# Binder Design Workshop: A Minibinder Against an IS200/IS605 Family Transposase

The target is an IS200/IS605 family transposase from Bacillota; the sequence shown may be one domain of it.

Target sequence: MSDTEYQKNRHSCYYLKYHLVVAIKYRHPVLGIEEIRTRLLELSYRLIEEDWGCHIDNINTDLDHVHILFSATPQIQLSKLVNNYKTVTARLIRKEFPEELKPFFWKPYFWSDSYFIGTVSDVTDKMISKYIDNQGKK

Starting binder, 66 residues: MIEKIRRFLKKNFPFLSDDFLDKLLSKNPDVVIIPEEEFDEGKYESVAMMFGDDGRYYLLLKKRKQ

Co-folded model of the target and the binder:
Amino acid sequence: MSDTEYQKNRHSCYYLKYHLVVAIKYRHPVLGIEEIRTRLLELSYRLIEEDWGCHIDNINTDLDHVHILFSATPQIQLSKLVNNYKTVTARLIRKEFPEELKPFFWKPYFWSDSYFIGTVSDVTDKMISKYIDNQGKK
Amino acid sequence: MIEKIRRFLKKNFPFLSDDFLDKLLSKNPDVVIIPEEEFDEGKYESVAMMFGDDGRYYLLLKKRKQ
Repeated sequence: MSDTEYQKNRHSCYYLKYHLVVAIKYRHPVLGIEEIRTRLLELSYRLIEEDWGCHIDNINTDLDHVHILFSATPQIQLSKLVNNYKTVTARLIRKEFPEELKPFFWKPYFWSDSYFIGTVSDVTDKMISKYIDNQGKK
Repeated sequence: MIEKIRRFLKKNFPFLSDDFLDKLLSKNPDVVIIPEEEFDEGKYESVAMMFGDDGRYYLLLKKRKQ
């Protein structure tokens, strides 16, 4: 392998941008509770950046859902990342905020089962970032 | 065809706003939705992946450019 081919292979590591949307079960306005919103944001950075080695480009919430724009290498298995994110954030937030969640849930619920994840290359970065920012301005 | 896809997305993923759906579908006018197990990577590229309340993965796909 020539030095030129070796350096091409070293520079062929690319990040792909994704837009993840997850929603609170029954769409209850749980993220209107500031302590929960703040903790969710903190956990999101820990899980997605430290545990999964991705980069959060933008994250914002509404009362009942979160939008995450993040960059990941092609090796990241997105369904496993999303499942881990939902499982860990739900578990920790239910453990830390049982009284705040009690009015909304009679069982150990938090996230809806459904979610959406799409590539940003098919939806422009500027449109996605603007949408996320507007959701936060409520 | 786009109207059927939009109705599917609004029905099964109501947290996606009308503005978000408008932008997604205008950028991807020739998309189809199939369950994950029917995906053919050689013919299509994935625009989005969705997990439904029915426990299935769905793919929003478009044909690969030649």

Structures and outcomes alike are computed, not measured: every effect described here rests on how favorably a structure prediction model rates the interface.

## 1. Asn28 and Tyr57

Do aspartate in place of Asn28 and asparagine in place of Tyr57 compromise binding relative to the reference, here the starting design?

Yes, the pair is predicted to compromise it, so the reference stays as it is. In the reference, the binder's Tyr57, on strand 3, rests against the target's Ser79, while Asn28, in a loop, only grazes the target's Asp122 and Val123. The variant's interface is not modelled confidently, so its new contacts can't be read. One plausible reason is the loss of tyrosine's large aromatic surface, though the two mutations are not separated.

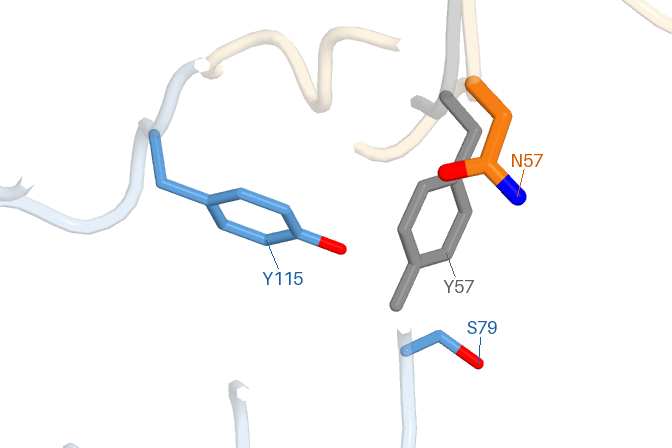
Asparagine in place of Tyr57, with the old side chain in gray, the new one in orange and the target's Ser79 and Tyr115 in blue. Each close-up shows one of several predicted models, with close polar atoms joined by dashes; the discussion ignores those that don't recur across predictions.

## 2. Phe20 and Val47

Should threonine in place of Phe20, together with histidine in place of Val47, go into the affinity-maturation round?

No; the variant seems to undermine predicted binding, and the reference is kept. Phe20 sits on the binder's helix 2 and touches the target's His19, Phe116, Ile128 and Tyr131. Val47, on strand 2, pairs backbone to backbone with the target's Thr119. No reliable arrangement emerges for the variant. Threonine is much smaller than phenylalanine and has no ring, which probably costs nonpolar contact, but the share owed to histidine is unknown.

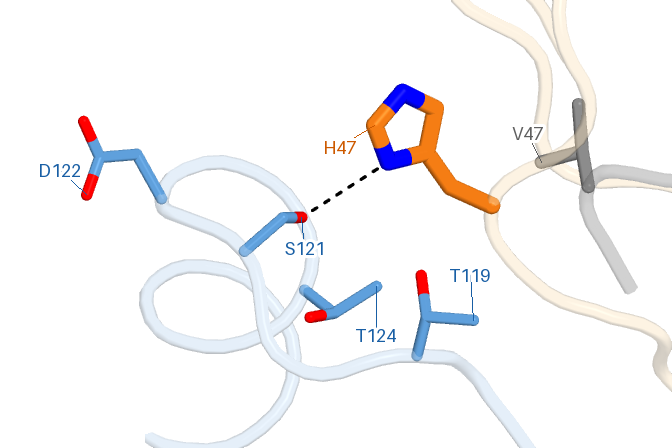
Histidine in place of Val47, near the target's Thr119, Ser121, Asp122 and Thr124.

## 3. Met49 and Phe51

Is binding to the target worse or better with leucine in place of Met49 and lysine in place of Phe51?

Better, by prediction, and this variant becomes the reference. Both positions lie on the binder's strand 2. Residue 49 keeps its backbone pairing and its side-chain contact with the target's Ile117. Residue 51 keeps its backbone pairing with the target's Tyr115 and still touches that residue, but no longer packs against Asp113. The binder's Phe15 also gains contact with the target's His65. A positive lysine plausibly suits the neighborhood of the negative Asp113, though leucine may contribute too.

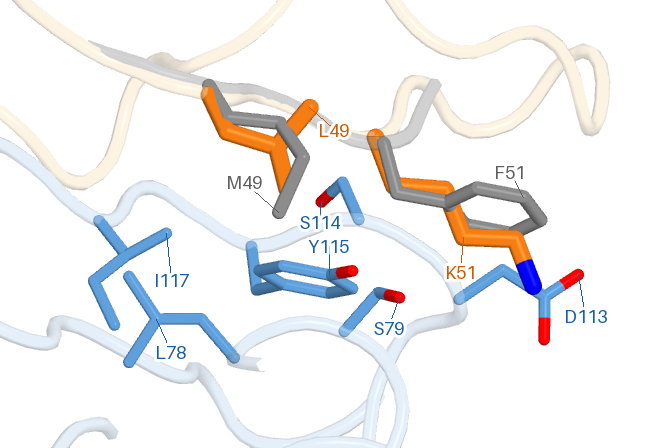
Leucine in place of Met49 and lysine in place of Phe51, with the target's Leu78, Ser79, Asp113, Ser114, Tyr115 and Ile117.

## 4. Lys23, Val47, Asp53 and Tyr57

Rank the variant with methionine in place of Lys23, glutamate in place of Val47, glutamate in place of Asp53 and leucine in place of Tyr57 against the reference: which binds the target more strongly?

The reference is predicted to bind more strongly, and it stays. There, Lys23 on helix 2 touches the target's Met127, and Val47 makes backbone hydrogen bonds with Thr119. Asp53, in the loop after strand 2, hydrogen-bonds to the target's Ser112 and to the backbone of Ser114. Tyr57 makes only slight contact with Asn83 and Tyr115. The variant's own contacts are too uncertain to read. Swapping nonpolar valine for charged glutamate may hurt, but four mutations arrive together and none can be singled out.

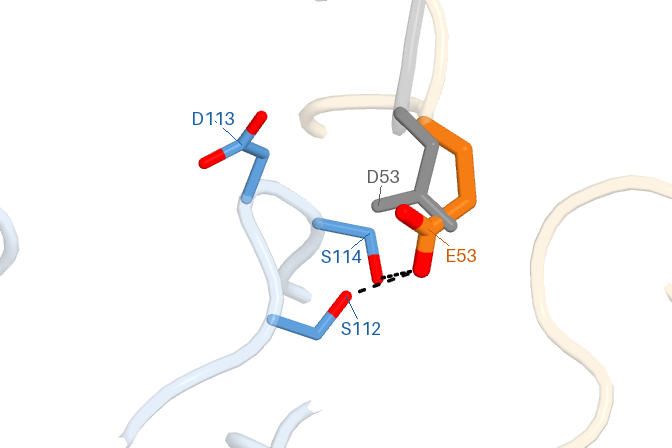
Glutamate in place of Asp53, near the target's Ser112, Asp113 and Ser114.

## 5. Glu36 and Glu41

Is binding better after leucine replaces Glu36 and proline replaces Glu41, or not?

Not; it's predicted to be worse, and the reference is unchanged. Both glutamates sit in binder loops, and neither holds a lasting contact with the target. The variant's interface isn't placed with confidence either. The contacts therefore don't explain the drop. It is a reminder that residues away from the interface can still matter to a prediction.

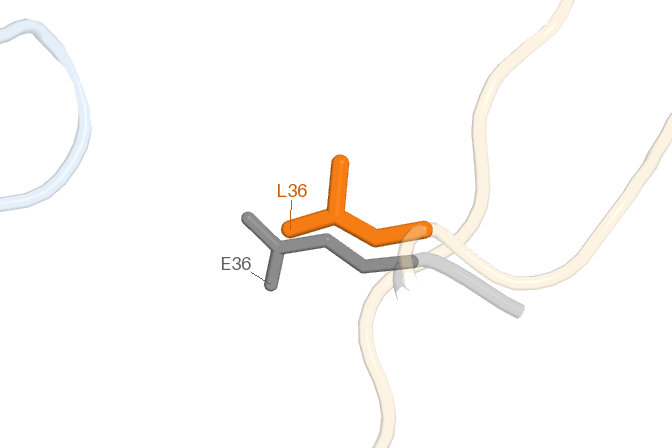
Leucine in place of Glu36, with no target residue close enough to be drawn.

## 6. Ile5, Leu9, Phe13 and Leu59

Do valine in place of Ile5, phenylalanine in place of Leu9, leucine in place of Phe13 and lysine in place of Leu59 compromise binding relative to the reference?

No, together they are a predicted improvement, and the variant becomes the reference. Residue 9, on helix 1, has no steady target contact as leucine but meets the target's Phe116 as phenylalanine. Residue 13, in the following loop, touches only Ser114 before; as leucine it reaches Ser114, Tyr115 and Phe116. Residues 5 and 59 touch nothing on the target before or after, and the binder's Phe15 loses its contact with Tyr115. The added nonpolar contact with Phe116 is a likely reason, but the gain belongs to the set.

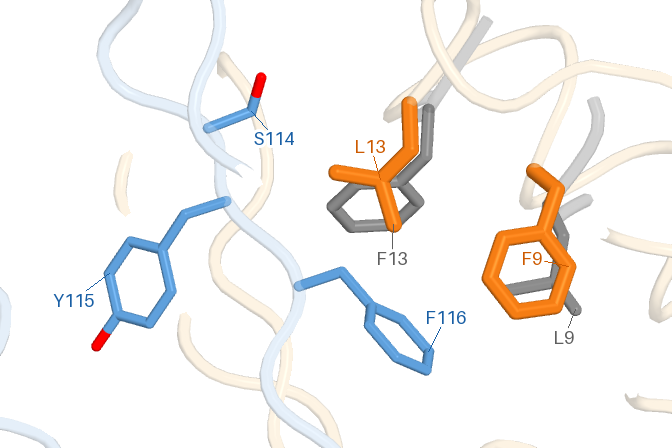
Leucine in place of Phe13 and phenylalanine in place of Leu9, near the target's Ser114, Tyr115 and Phe116.

## 7. Lys23 and Lys51

Should phenylalanine in place of Lys23 and glutamate in place of Lys51 go into the affinity-maturation round?

No; the pair seems to undermine predicted binding by a large margin, so the reference stands. Contacts actually increase: Phe23 meets the target's Thr124, Met127 and Ile128, and Glu51 touches Asp113 and Ser114 as well as Tyr115, with its backbone pairing intact. The binder's Lys27 also gains Thr124, while Asp53 loses its hydrogen bond to Ser114. A plausible cost is charge, since glutamate and the target's Asp113 are both negative. The pairing leaves Phe23's part open.

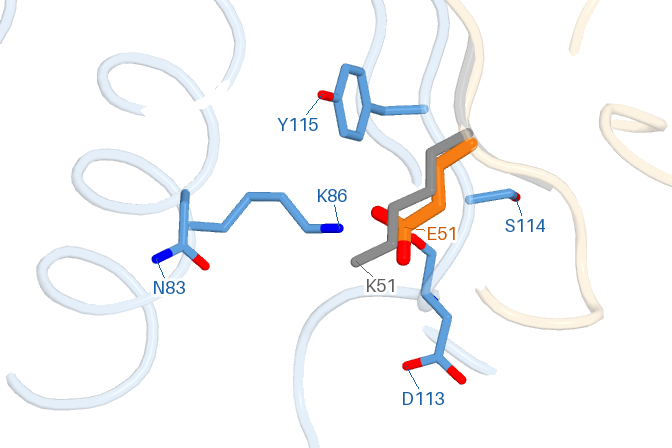
Glutamate in place of Lys51, near the target's Asn83, Lys86, Asp113, Ser114 and Tyr115.

## 8. Leu13 and Lys51

Is binding to the target worse or better with phenylalanine in place of both Leu13 and Lys51?

Worse, according to the prediction, and the reference is retained. Phe13 keeps the target's Ser114 and Tyr115 but gives up Phe116. Phe51 keeps its backbone pairing and its packing on Tyr115, and adds contact with Asp113. Meanwhile the binder's Asp53 loses its hydrogen bond to Ser114 and ends up near the like-charged Asp113. Losing lysine's positive charge beside that aspartate may be part of the cost, but the two mutations can't be told apart.

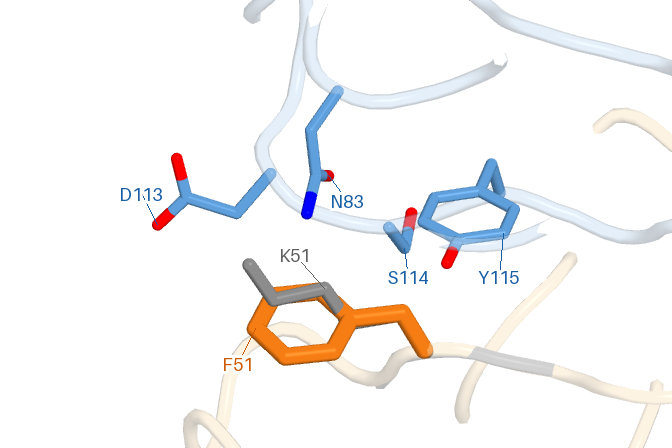
Phenylalanine in place of Lys51, near the target's Asn83, Asp113, Ser114 and Tyr115.

## 9. Asp53

Rank the variant with glutamine in place of Asp53 against the reference: which binds the target more strongly?

The variant appears stronger in the prediction and becomes the reference. This is a single mutation, so the effect is its own. Asp53 hydrogen-bonds to the target's Ser114; Gln53 gives that up and merely brushes the same residue. In exchange, the binder's Lys51 now packs against the target's Asp113. Removing a negative charge from the vicinity of Asp113 probably outweighs the lost hydrogen bond.

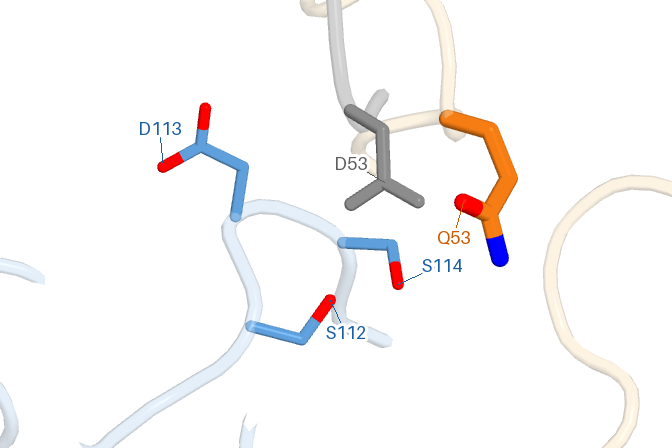
Glutamine in place of Asp53, near the target's Ser112, Asp113 and Ser114.

## 10. Met1 and Val47

Is binding better after aspartate replaces Met1 and isoleucine replaces Val47, or not?

Better, yes, as predicted, and the variant is carried forward as the reference. Residue 1, at the binder's start, has no steady target contact either way. Residue 47 keeps its backbone hydrogen bonds with the target's Thr119. Nearby, the binder's Ser17 gains a hydrogen bond to the target's Tyr131, and Phe20 gains contact with the same residue. Isoleucine is slightly larger than valine and equally nonpolar, which may help, but the contacts don't show how, and Met1 changes at the same time.

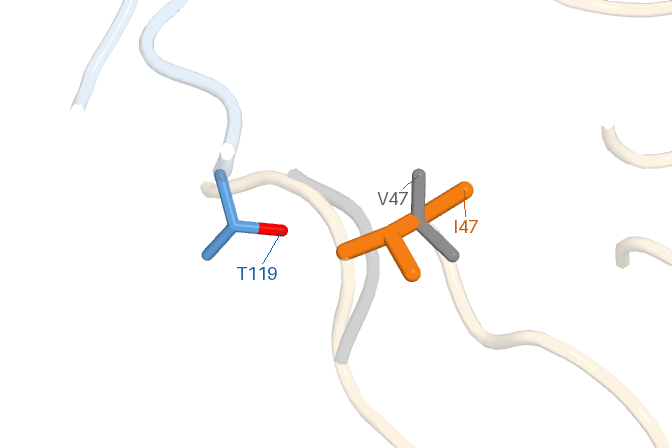
Isoleucine in place of Val47, near the target's Thr119, with the old binder laid onto the new pose.

## 11. Phe9 and Ala48

Do leucine in place of Phe9 and asparagine in place of Ala48 compromise binding relative to the reference?

Yes, they are predicted to compromise it severely, and the reference holds. Phe9 on helix 1 and Ala48 on strand 2 both lie against the target's Phe116. The variant yields no trustworthy view of either new side chain. Asparagine brings polarity to a nonpolar contact, and leucine takes away an aromatic ring, so either could plausibly hurt; the result doesn't say which weighs more.

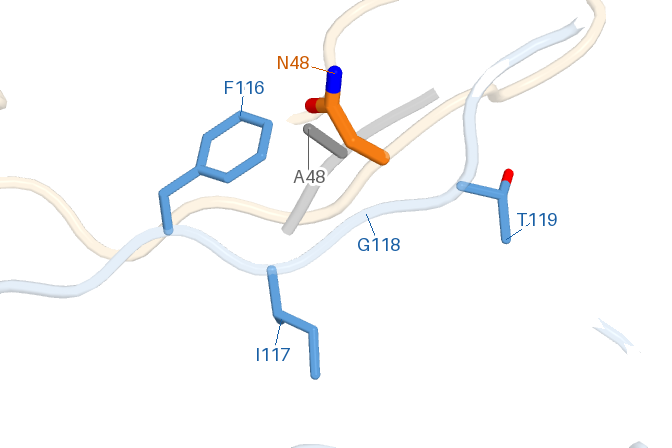
Asparagine in place of Ala48, near the target's Phe116, Ile117, Gly118 and Thr119.

## 12. Phe9 and Leu49

Should lysine in place of Phe9 and isoleucine in place of Leu49 go into the affinity-maturation round?

No; predicted binding seems to be badly undermined, and the reference remains. Phe9 covers the target's Phe116, while Leu49 packs against Ile117 and pairs with its backbone. Again the model commits to no clear interface for the variant. A charged lysine is a poor match for the nonpolar surface of Phe116, which is a likely factor, though isoleucine's share stays hidden.

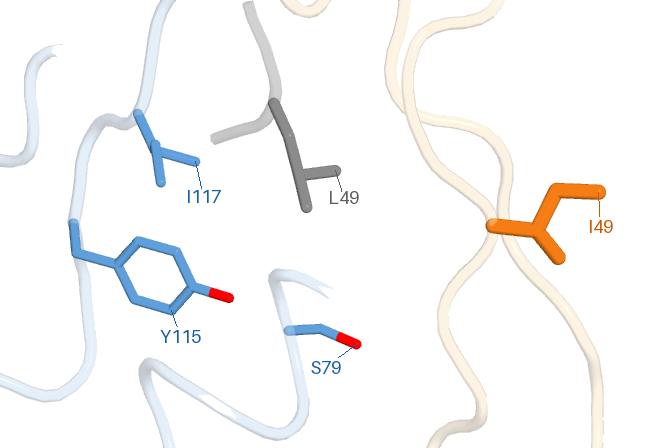
Isoleucine in place of Leu49, near the target's Ser79, Tyr115 and Ile117, with the variant laid onto the earlier design's pose.

## 13. Leu16

Is binding to the target worse or better with phenylalanine in place of Leu16?

Worse, the prediction says, and the reference is kept. Leu16, in the loop before helix 2, touches the target's Val21 and Phe116. Phe16 keeps both and adds His19 and His67. Yet the binder's Phe20 and Leu24 lose Phe116, with Phe20 picking up Ile128 instead, and Ser17 now bonds to Tyr131 through its backbone, not its side chain. The bulkier ring probably crowds its neighbors off Phe116.

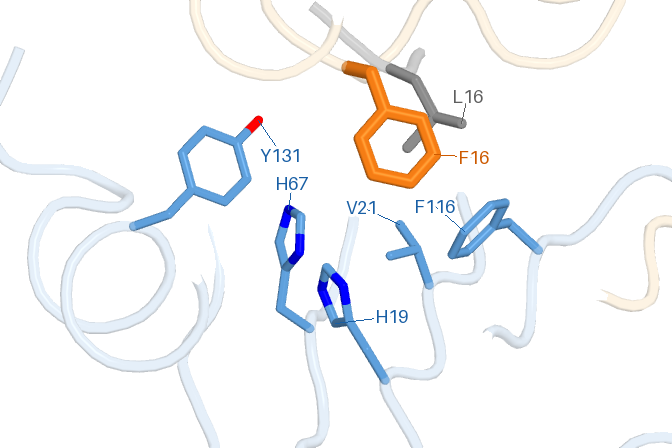
Phenylalanine in place of Leu16, near the target's His19, Val21, His67, Phe116 and Tyr131.

## 14. Leu25 and Ile33

Rank the variant with phenylalanine in place of Leu25 and valine in place of Ile33 against the reference: which binds the target more strongly?

The variant appears stronger by prediction, and it becomes the reference. Residue 25, on helix 2, and residue 33, on strand 1, have no steady target contact before or after. Elsewhere contacts are even lost: Ser17 and Phe20 let go of the target's Tyr131, and Leu24 of Phe116. Nothing at the interface explains the gain.

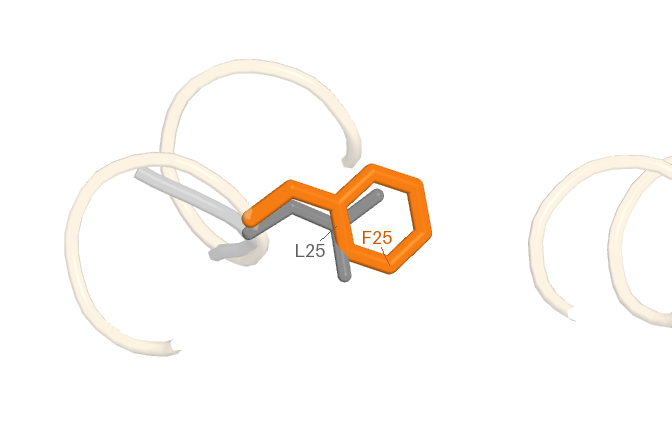
Phenylalanine in place of Leu25, with no target residue close enough to be drawn.

## 15. Lys23

Is binding better after asparagine replaces Lys23, or not?

Not better; it's predicted to be essentially unchanged, so the reference stays. Lys23, on helix 2, has no steady target contact here, while Asn23 touches the target's Asp125. That extra contact brings no visible benefit, which suggests this position has little influence with either polar side chain.

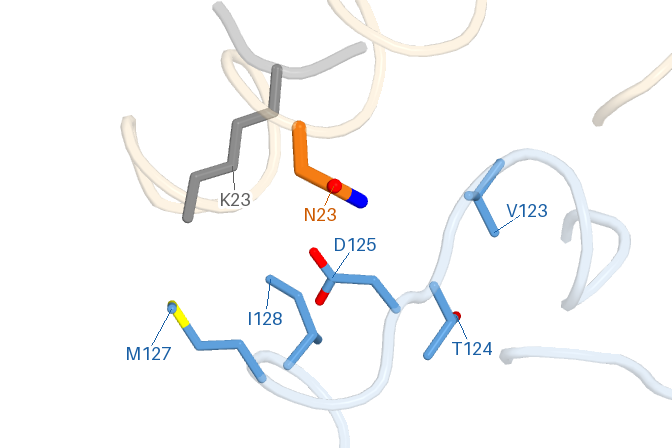
Asparagine in place of Lys23, near the target's Val123, Thr124, Asp125, Met127 and Ile128.

## 16. Leu49

Does phenylalanine in place of Leu49 compromise binding relative to the reference?

Yes, it is predicted to compromise it, and the reference is retained. Leu49 packs on the target's Ser79 and Ile117 and pairs with the backbone of Ile117. Phe49 keeps all of this and adds Tyr115. More contact does not mean a better prediction here; the larger ring may simply fit less well, though the contacts don't prove it.

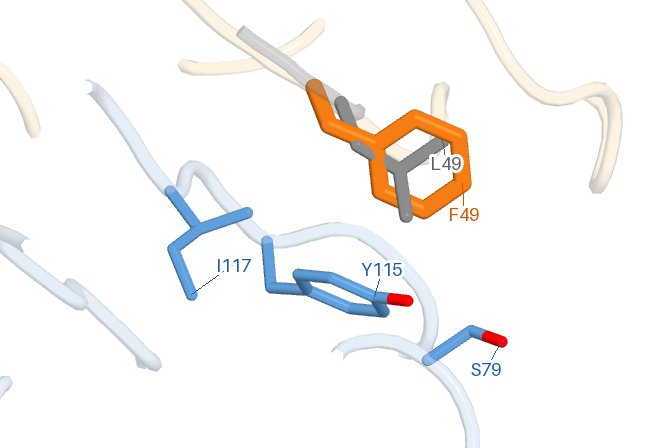
Phenylalanine in place of Leu49, near the target's Ser79, Tyr115 and Ile117.

## 17. Phe15 and Lys27

Should leucine in place of Phe15 and phenylalanine in place of Lys27 go into the affinity-maturation round?

No; the pair seems to undermine predicted binding heavily, and the reference stands. Leu15, in the loop after helix 1, keeps the target's Val21 and Ala23 and adds Val22. Phe27, on helix 2, packs on Val123 and Met127, where Lys27 only skims Val123. However, the binder's Asn12 loses its backbone hydrogen bond to Ser114, and Leu13 loses contact with that residue. Those losses may matter, but the mutation behind them can't be identified.

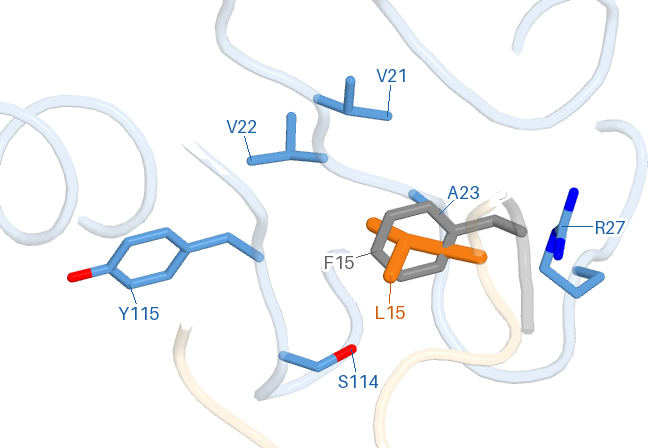
Leucine in place of Phe15, near the target's Val21, Val22, Ala23, Arg27, Ser114 and Tyr115.

## The Best Design and What This Target Wants

The best design is the reference from trial 14, predicted to be far better than the start, with a confidently modelled interface.

Final binder: DIEKVRRFFKKNLPFLSDDFLDKLFSKNPDVVVIPEEEFDEGKYESIALMKGQDGRYYKLLKKRKQ

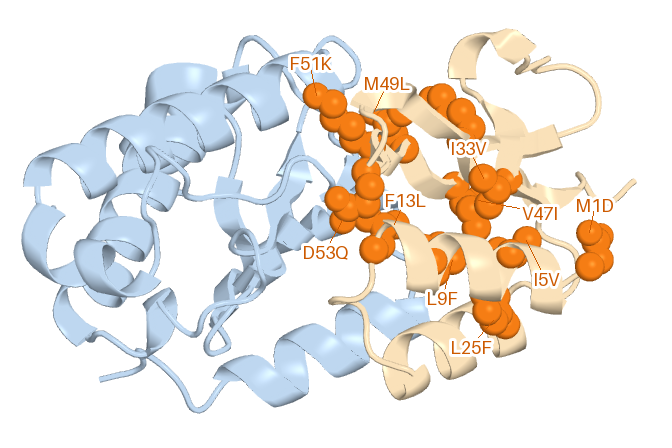
The whole final complex, with the target in pale blue, the binder in pale orange and the side chains that differ from the start as orange spheres.

The predictions favor a binder whose strand 2 pairs with the target's strand from Tyr115 to Thr119, while nonpolar side chains cover Phe116. Phe9, Leu13, Leu16, Phe20, Ala48 and Met50 all touch that phenylalanine. Leucine is favored over phenylalanine at position 16, where it is tested alone, and probably at 13. Small, nonpolar Ala48 and aromatic Phe9, Phe15 and Phe20 look worth keeping, although their replacements are tried only in company.

At position 49, leucine beats phenylalanine in a direct test; isoleucine also fares badly, but alongside another mutation. Position 47 seems to prefer a nonpolar branched side chain, with histidine and glutamate both appearing in weaker variants. Tyr57, which reaches Ser79, Asn83 and Tyr115, is best left aromatic, as far as mixed trials can show.

Near the target's Asp113, avoid negative charge: lysine suits position 51 better than glutamate or phenylalanine in the combinations tried, and neutral glutamine beats aspartate at 53 on its own. Position 23 tolerates asparagine. Finally, don't count contacts alone: several variants gain them and still fall behind, and changes far from the target can shift the prediction for reasons the interface doesn't reveal.